Q: An isoleucine near the start of a helix marks a site on the HPr domain of the multiphosphoryl transfer protein from Rhodobacter capsulatus.

The target sequence is: AQGIDVVVTGAHGLHARPATTLVDLAKGFAAEIRIRNGAKVANGKSLISLLNLGAAQGAALRISAEGADATAALAAIAAAFEAGLEDEE

The starting minibinder, 92 residues long, is: SLKRRAKLFKKLRKLVKEAKKLAKKVVKKLEKLPPEKAIFMGMNRADAKKFIKKFIDEFEDYVKNKDDRDVPVENQIKLVENFIKEAKKYLQ

This is the structural model for those sequences.
């Protein structure tokens, strides 16, 4: 499975707004998307799963994707994290 | 234990019903306010409506079709309780 490392930059972590942005993006791909925060793993296409991840500002997340469009999914997600997941502090 | 988990899950089911009722009211309020004041949980009208729909839909599905015996129900309760708190605050 392919993977990338990203960092949560918003002051309030991966809360309602950035989590919704990430879910919307992830659902656009066929690949399975998993997001790891230490020992916790979330389904990237589930809002509830992401909120339970408890990712605070500065959290280093490992994102993995498996499927035909995994490379495209990871590239898009990396770009979204670089752009701050549309989170307005 | 199985009995404790069943009690917590019954509580979660009740909370999701309450959250859905409040969510409908929040959406109505968001639709009435001018854009600069239609802010819920730090989100503008469009983003708030997206979040609310996904949040409620996923929790309704979770309580209907739950198949995960090891997921801490307490965490799910906390998420829904926080939503209810924010919704009540917004609606006052």
């Amino acid at each position: 499975a392919q993977g990338i490392d990203v960092v949560v930059t918003g002051a309030h972590g991966l809360h309602a707004r950035p989590a919704t942005t990430l879910v919307d993006l992830a659902k656009g791909f066929a690949a399975e998307i998993r997001i790891r925060n230490g020992a916790k793993v979330a389904n990237g296409k589930s809002l509830i799963s992401l909120l339970n991840l408890g990712a605070a500002q500065g959290a280093a997340l490992r994102i993995s994707a498996e499927g035909a469009d995994a490379t495209a999914a990871l590239a898009a997600i990396a770009a979204a994290f670089e752009a701050g997941l549309e989170d307005e502090e | 234990s199985l009995k404790r988990r069943a009690k917590l899950f019954k509580k979660l089911r009740k909370l999701v019903k309450e959250a859905k009722k409040l969510a409908k009211k929040v959406v109505k309020k968001l639709e009435k306010l001018p854009p600069e004041k239609a802010i819920f949980m730090g989100m503008n009208r469009a983003d708030a409506k997206k979040f609310i729909k996904k949040f409620i839909d996923e929790f309704e599905d979770y309580v209907k079709n739950k198949d995960d015996r090891d997921v801490p129900v307490e965490n799910q309760i906390k998420l829904v309780e926080n939503f209810i708190k924010e919704a009540k605050k917004y609606l006052q």

How do they meet?

A: The structures are computed, not measured, and so is every verdict on whether an edit helps, harms or preserves binding. That isoleucine, the target's Ile48, forms a nonpolar patch with Leu47 and Leu51, covered by binder Phe51, Phe55, Phe59 and Leu79. Binder Glu58 hydrogen-bonds at its edge. Each trial edits the best design so far.

Q: What comes of methionine 43 to glutamate with phenylalanine 59 to methionine?

A: The modelled interaction gets much weaker. In a binder loop, Met43 rests against target Ala16 and Arg17, while Phe59 in helix 2 covers target Ile48. The edited binder has no reliable placement, so neither edit can be singled out.

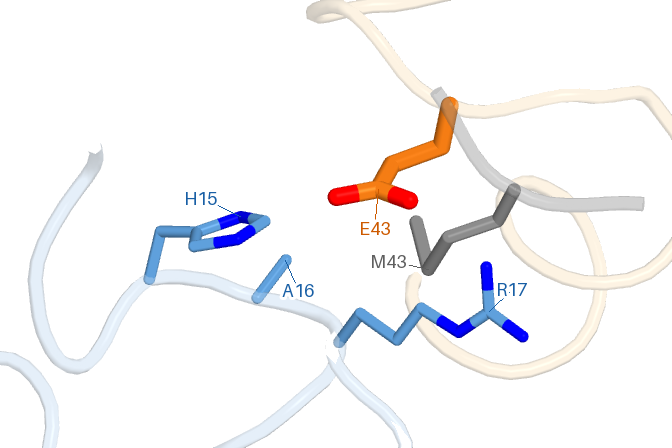
Methionine 43 to glutamate, with the old side chain gray, the new one orange, and target His15, Ala16 and Arg17 blue. In every panel, a dashed line is a polar contact in that particular model; the text counts only contacts that most of the models share.

Q: And methionine 41 to phenylalanine, asparagine 75 to tyrosine and leucine 79 to isoleucine?

A: Predicted binding is far weaker. Beforehand, the first two only graze the target, and Leu79 in binder helix 3 touches target Leu51. Two new rings may crowd the rim, but there is no dependable pose to confirm it.

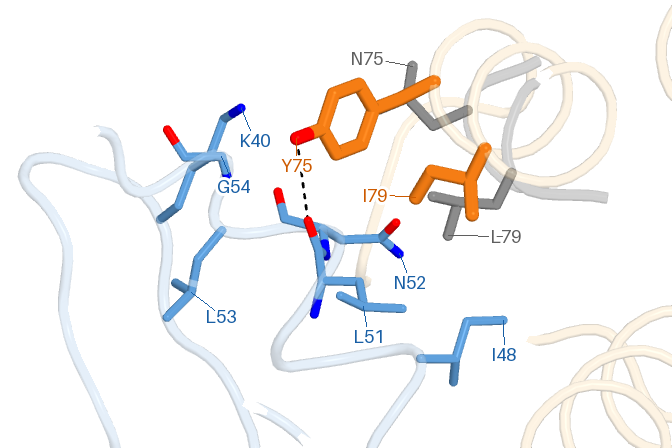
Asparagine 75 to tyrosine and leucine 79 to isoleucine, near target Ile48, Leu51 and Asn52.

Q: What about lysine 54 to isoleucine with glutamate 58 to aspartate, both in helix 2?

A: That weakens the modelled interaction. Position 54 gives up a salt bridge to target Asp24. The shorter acid at 58 pairs with target Lys27 and loses hydrogen bonds to target Ser46 and the Ile48 backbone. Either loss could contribute.

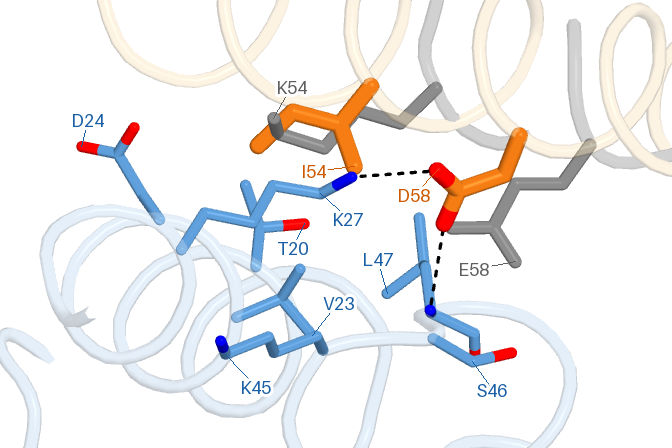
Lysine 54 to isoleucine and glutamate 58 to aspartate, near target Asp24, Lys27, Ser46 and Leu47.

Q: Aspartate 47 to glutamate, with asparagine 75 to histidine?

A: Predicted strength stays about level. The longer acid in helix 2 forms a salt bridge with target Arg17, and the histidine hydrogen-bonds to target Asn52. The acid also approaches target Glu86, whose like charge may offset these gains.

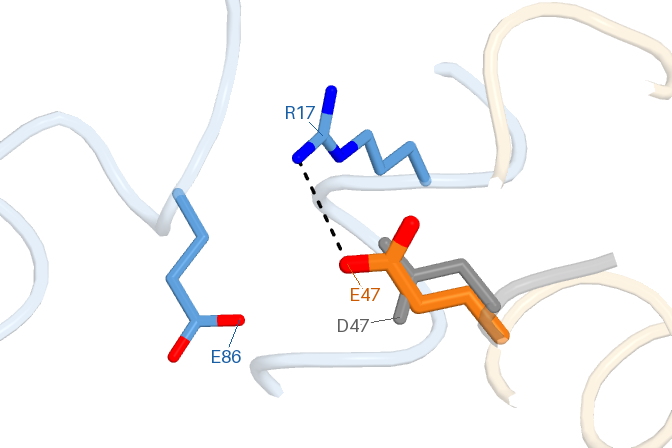
Aspartate 47 to glutamate, with target Arg17 and Glu86.

Q: How do phenylalanine 51 to tyrosine and glutamate 58 to methionine fare?

A: The modelled interaction is much weaker, with no trustworthy pose. Binder Phe51 lies against target Ala16 and Leu47, where a hydroxyl may fit poorly. Binder Glu58 accepts hydrogen bonds from target Ser46 and the backbone of Leu47 and Ile48, a job that methionine is ill suited to.

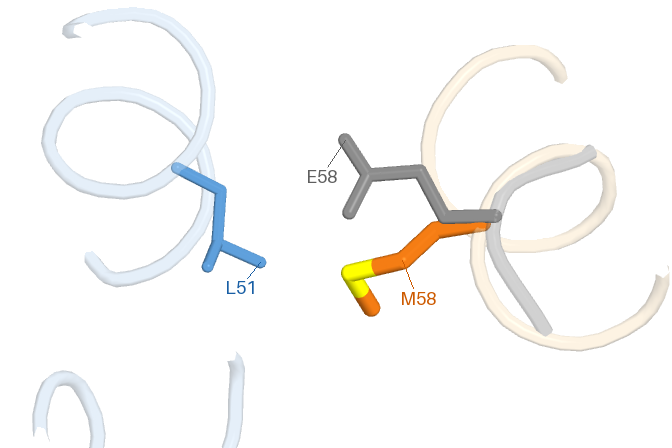
Glutamate 58 to methionine, with the old binder laid onto the new pose and target Leu51 drawn.

Q: And glutamate 58 to leucine with asparagine 75 to glutamine?

A: Again predicted binding weakens greatly, and the placement is uncertain. Leucine cannot accept the acid's hydrogen bonds. Since binder Asn75 only brushes target Asn52, position 58 is the likelier cause, though it is not isolated.

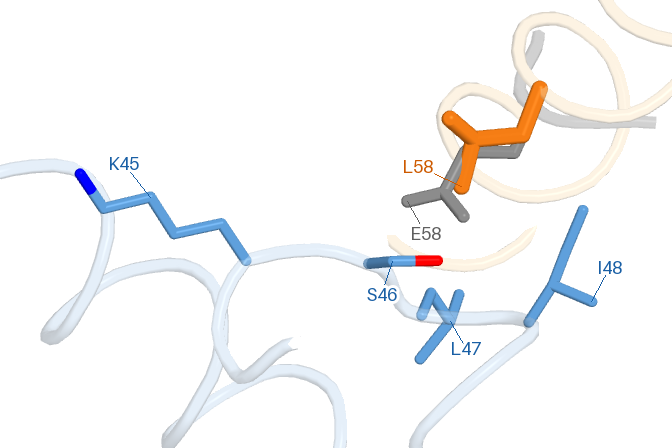
Glutamate 58 to leucine, beside target Ser46, Leu47 and Ile48.

Q: What follows from glutamate 58 to aspartate, tyrosine 62 to arginine and lysine 66 to glycine?

A: The modelled interaction gets stronger, and all three edits carry forward. The aspartate keeps a hydrogen bond to target Ser46. Where the tyrosine makes no lasting contact, the arginine reaches from helix 2 to bond with that serine and lie against target Ile48. This may compensate for the shorter acid, although the loop glycine, which stays off the target, could help indirectly.

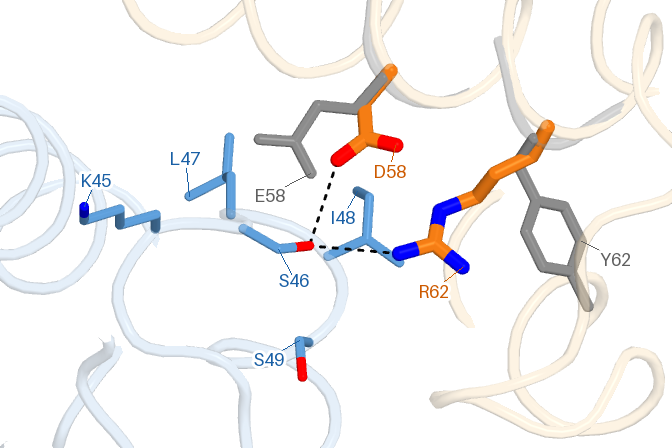
Glutamate 58 to aspartate and tyrosine 62 to arginine, near target Ser46, Leu47 and Ile48.

Q: Methionine 41 to glutamine and glycine 42 to glutamate, in a loop?

A: There is little change in predicted binding. Either side chain at 41 just grazes target Ala16, and the new glutamate nears the like charge of target Glu88 at no evident net cost.

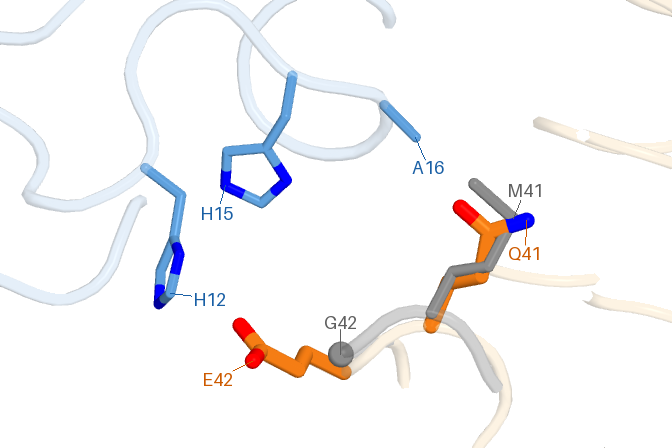
Methionine 41 to glutamine and glycine 42 to glutamate, near target His12, His15 and Ala16.

Q: What about phenylalanine 59 to methionine with leucine 79 to isoleucine?

A: This pair strengthens the modelled interaction and is kept. Methionine still covers target Ile48, while the branched isoleucine extends position 79's contact from target Leu51 to Ile48 and Asn52 as well, suggesting a closer fit. Both edits appear in earlier losing trials, so a poor combination need not condemn each member.

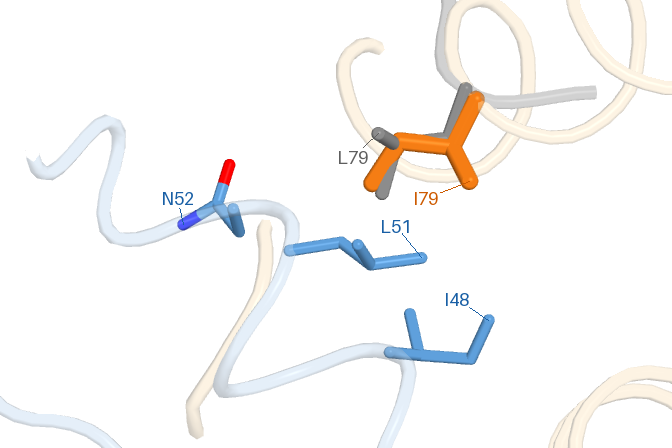
Leucine 79 to isoleucine, with target Ile48, Leu51 and Asn52.

Q: Methionine 59 to phenylalanine, arginine 62 to leucine and glutamine 76 to isoleucine?

A: Predicted binding becomes far weaker. The phenylalanine still meets target Ile48, and position 76 remains marginal. Leucine, however, hardly reaches that residue, and both 62 and 58 lose their hydrogen bonds to target Ser46. A replacement bond from binder Arg69 apparently cannot compensate.

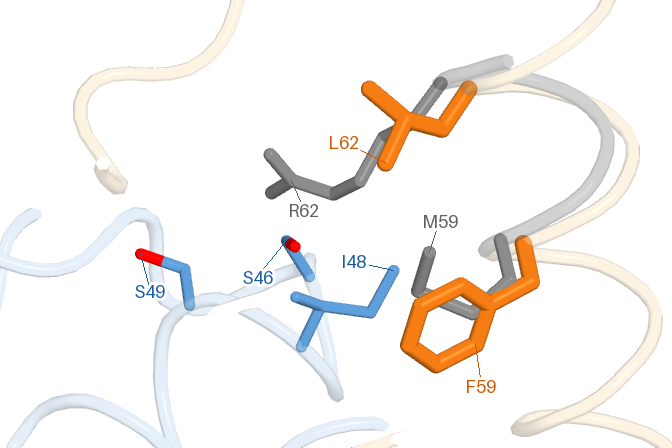
Arginine 62 to leucine and methionine 59 to phenylalanine, near target Ser46, Ile48 and Ser49.

Q: How about aspartate 58 to methionine with aspartate 70 to asparagine?

A: A much weaker modelled interaction results, without a reliable pose. Binder Asp58 bonds to target Ser46 and the Leu47 and Ile48 backbone, and binder Asp70, in a loop, to target Ser49. Backbone amides at a helix's start favor an acidic partner, which may explain why every trial with a nonpolar 58 fares badly.

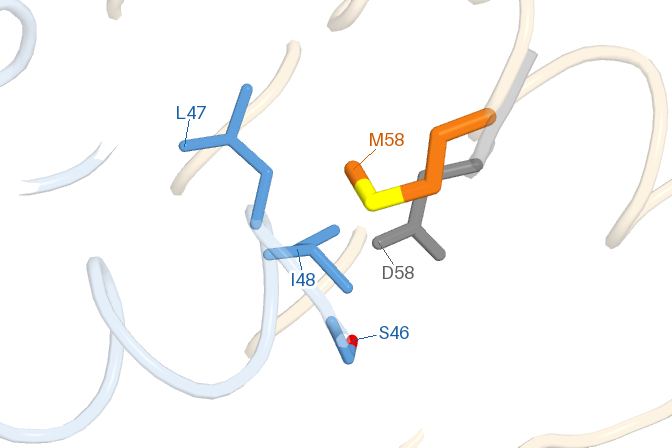
Aspartate 58 to methionine, beside target Ser46, Leu47 and Ile48.

Q: And phenylalanine 51 to leucine with valine 71 to serine?

A: Expected binding weakens sharply. The phenylalanine covers target Ala16 and Leu47, and the loop valine nestles against target Ile48, Ser49 and Asn52. Shrinking both plausibly removes too much nonpolar surface, though the new placement is too uncertain to tell.

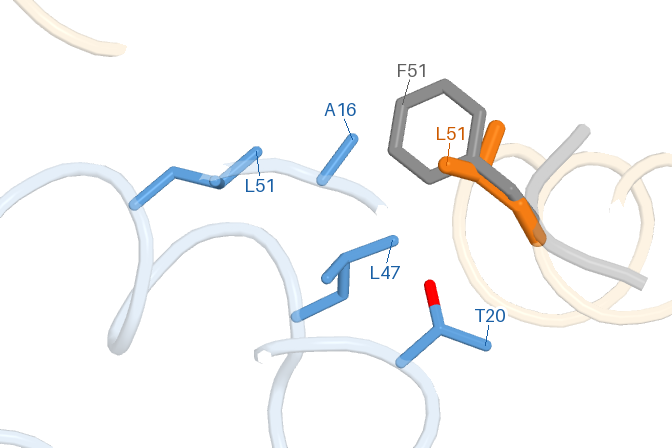
Phenylalanine 51 to leucine, among target Ala16, Thr20, Leu47 and Leu51.

Q: Lysine 54 to histidine, with valine 71 to leucine?

A: The modelled interaction holds roughly steady. Histidine trades the salt bridge to target Asp24 for a hydrogen bond and touches target Val23, Lys27 and Leu47. Leucine retains contact with target Ile48 and Asn52, so both look like workable substitutes, though neither is kept.

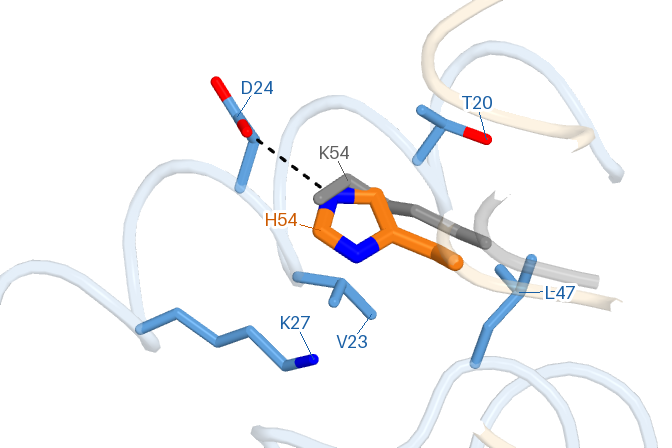
Lysine 54 to histidine, near target Val23, Asp24, Lys27 and Leu47.

Q: What do aspartate 47 to glutamate and valine 71 to glutamine do?

A: They leave predicted binding much weaker. Either acid pairs with target Arg17. Glutamine gains hydrogen bonds to target Ser49 and Asn52 but loses contact with target Ile48, as does binder Arg62. Exposed hydrogen bonds compete with water and may be poor payment for uncovering a nonpolar side chain.

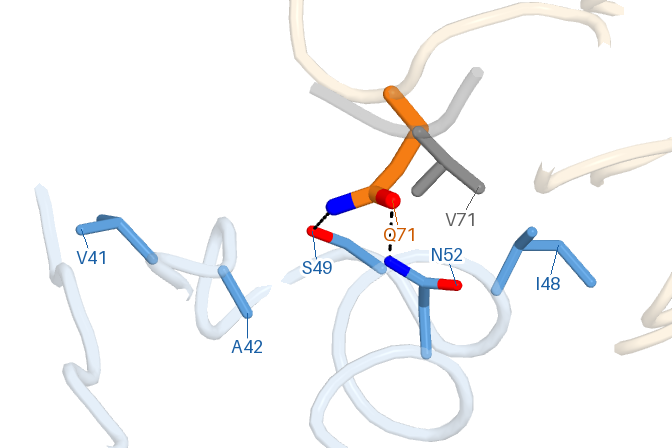
Valine 71 to glutamine, beside target Ile48, Ser49 and Asn52.

Q: And lysine 11 to glutamate with lysine 54 to isoleucine?

A: The modelled interaction grows stronger, making this the best design so far. Isoleucine leans on target Leu47 and removes a positive charge near target Lys27, while binder Lys50 lies against target Asp24 in the old lysine's stead. Binder Glu11, in helix 1, makes no lasting contact but may contribute through overall charge. The same isoleucine features in an earlier losing pair, so context seems to matter.

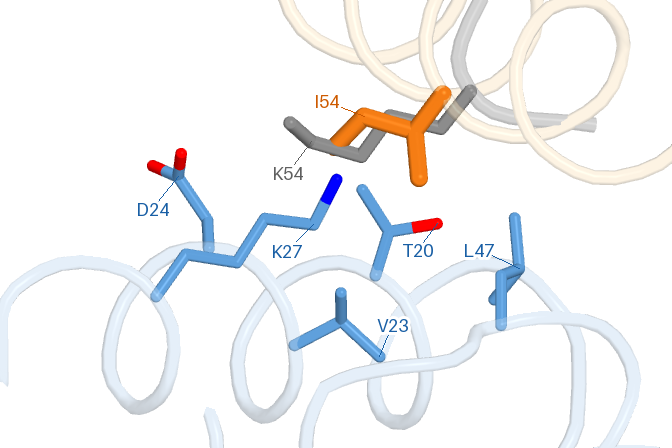
Lysine 54 to isoleucine, near target Asp24, Lys27 and Leu47.

Q: Methionine 41 to serine, with phenylalanine 51 to asparagine?

A: Here the computed interaction is weaker. Serine gives up only a glancing contact. Asparagine hydrogen-bonds to target Thr20 but abandons target Ala16 and Leu47, and the salt bridge to target Arg17 disappears too. A small polar group seems a poor replacement for the ring.

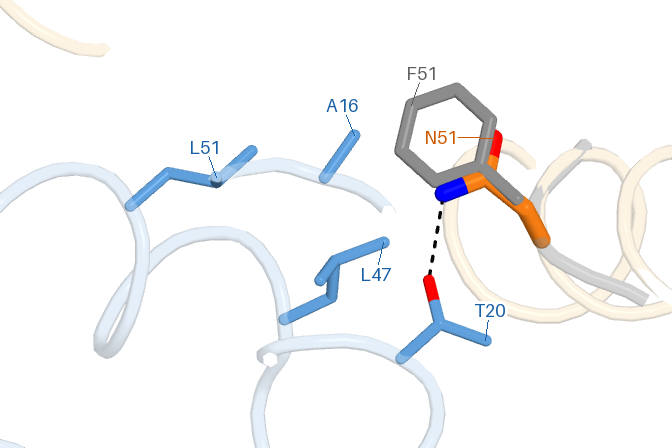
Phenylalanine 51 to asparagine, among target Ala16, Thr20, Leu47 and Leu51.

Q: What about aspartate 58 to glutamate and isoleucine 79 to leucine?

A: Predicted strength is essentially unchanged. Glutamate makes the same hydrogen bonds as aspartate, and leucine still covers target Ile48 and Leu51. In this setting, the kind of side chain appears to matter more than its exact shape.

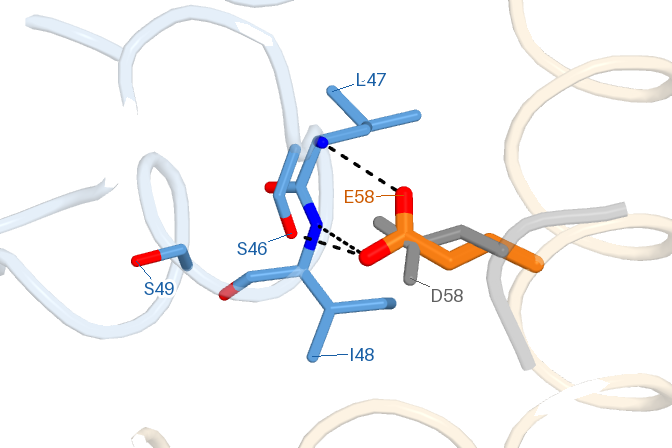
Aspartate 58 to glutamate, beside target Ser46, Leu47 and Ile48.

Q: Lysine 50 to arginine, with proline 72 to arginine?

A: The modelled interaction is about as strong as before. Arginine at 50, in helix 2, preserves the salt bridge to target Asp24 and the contact with target Thr20. Loop position 72 loses only a faint touch on target Asn52.

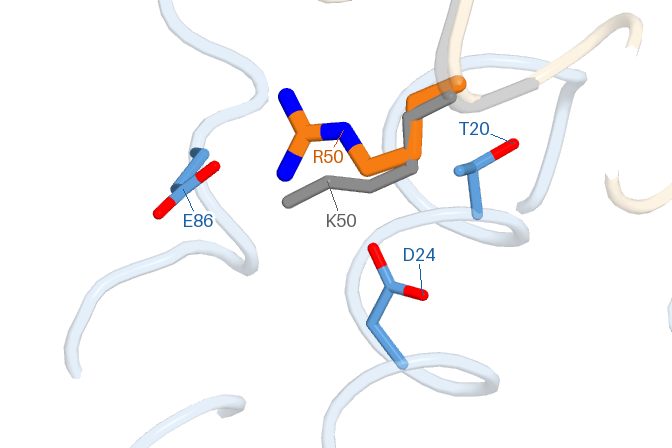
Lysine 50 to arginine, with target Thr20, Asp24 and Glu86.

Q: And methionine 43 to tyrosine with aspartate 70 to leucine?

A: Predicted binding gets weaker. Tyrosine adds hydrogen bonds to the backbone of target Ala16 and Arg17, but leucine exchanges the bond to target Ser49 for contact with target Ala42 and Asn43. Binder Phe55 also leaves target Leu51. The losses may outweigh the gains, but the contacts do not settle which edit is responsible.

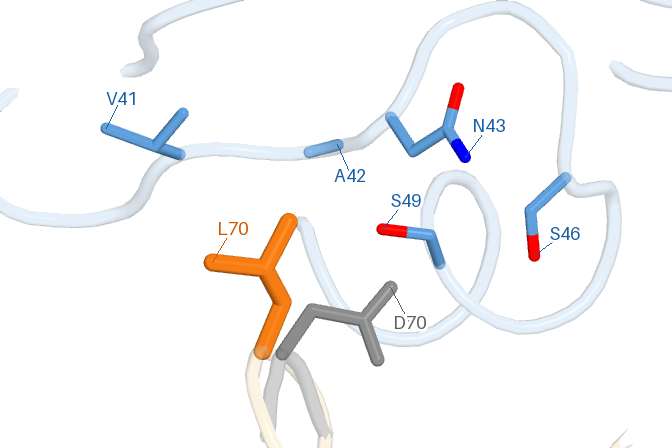
Aspartate 70 to leucine, near target Ala42, Asn43 and Ser49.

Q: Which design is best overall?

A: It is this one: SLKRRAKLFKELRKLVKEAKKLAKKVVKKLEKLPPEKAIFMGMNRADAKKFIKIFIDDMEDRVKNGDDRDVPVENQIKIVENFIKEAKKYLQ

It carries lysine 11 to glutamate, lysine 54 to isoleucine, glutamate 58 to aspartate, phenylalanine 59 to methionine, tyrosine 62 to arginine, lysine 66 to glycine and leucine 79 to isoleucine. Its modelled interaction is much stronger than the starting design's, and its interface is confidently predicted.

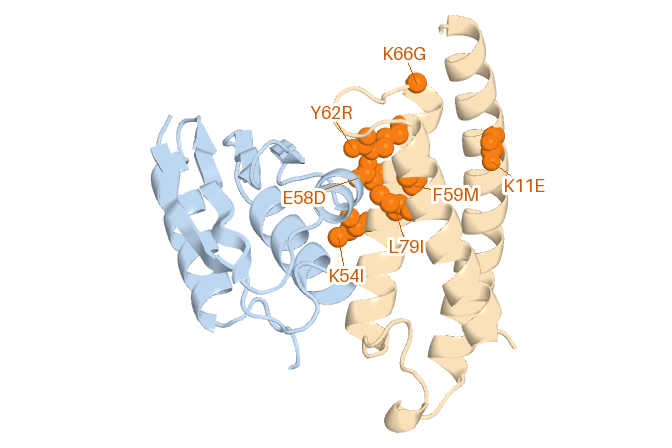
The whole final complex, with the target pale blue, the binder pale orange and the changed side chains as orange spheres.

Q: What does this target want from a binder?

A: The predictions favor nonpolar cover over target Leu47, Ile48 and Leu51, supplied by binder Phe51 and Phe55 together with Ile54, Met59, Val71 and Ile79. Beside that patch, they favor an acid of either length at binder 58, facing target Ser46 and the adjoining backbone, with an arginine at 62 sharing the serine. Around the rim, binder Asp47 pairs with target Arg17, a lysine or arginine at binder 50 with target Asp24, and binder Asp70 with target Ser49, while binder Met43 rests on target Ala16 and Arg17.

Because the edits come in groups, the warnings are inferences. The predictions disfavor nonpolar residues at binder 58, 62 or 70, polar ones at 71, and replacing the phenylalanine at 51. They also disfavor gaining hydrogen bonds at the price of uncovering the target's nonpolar patch.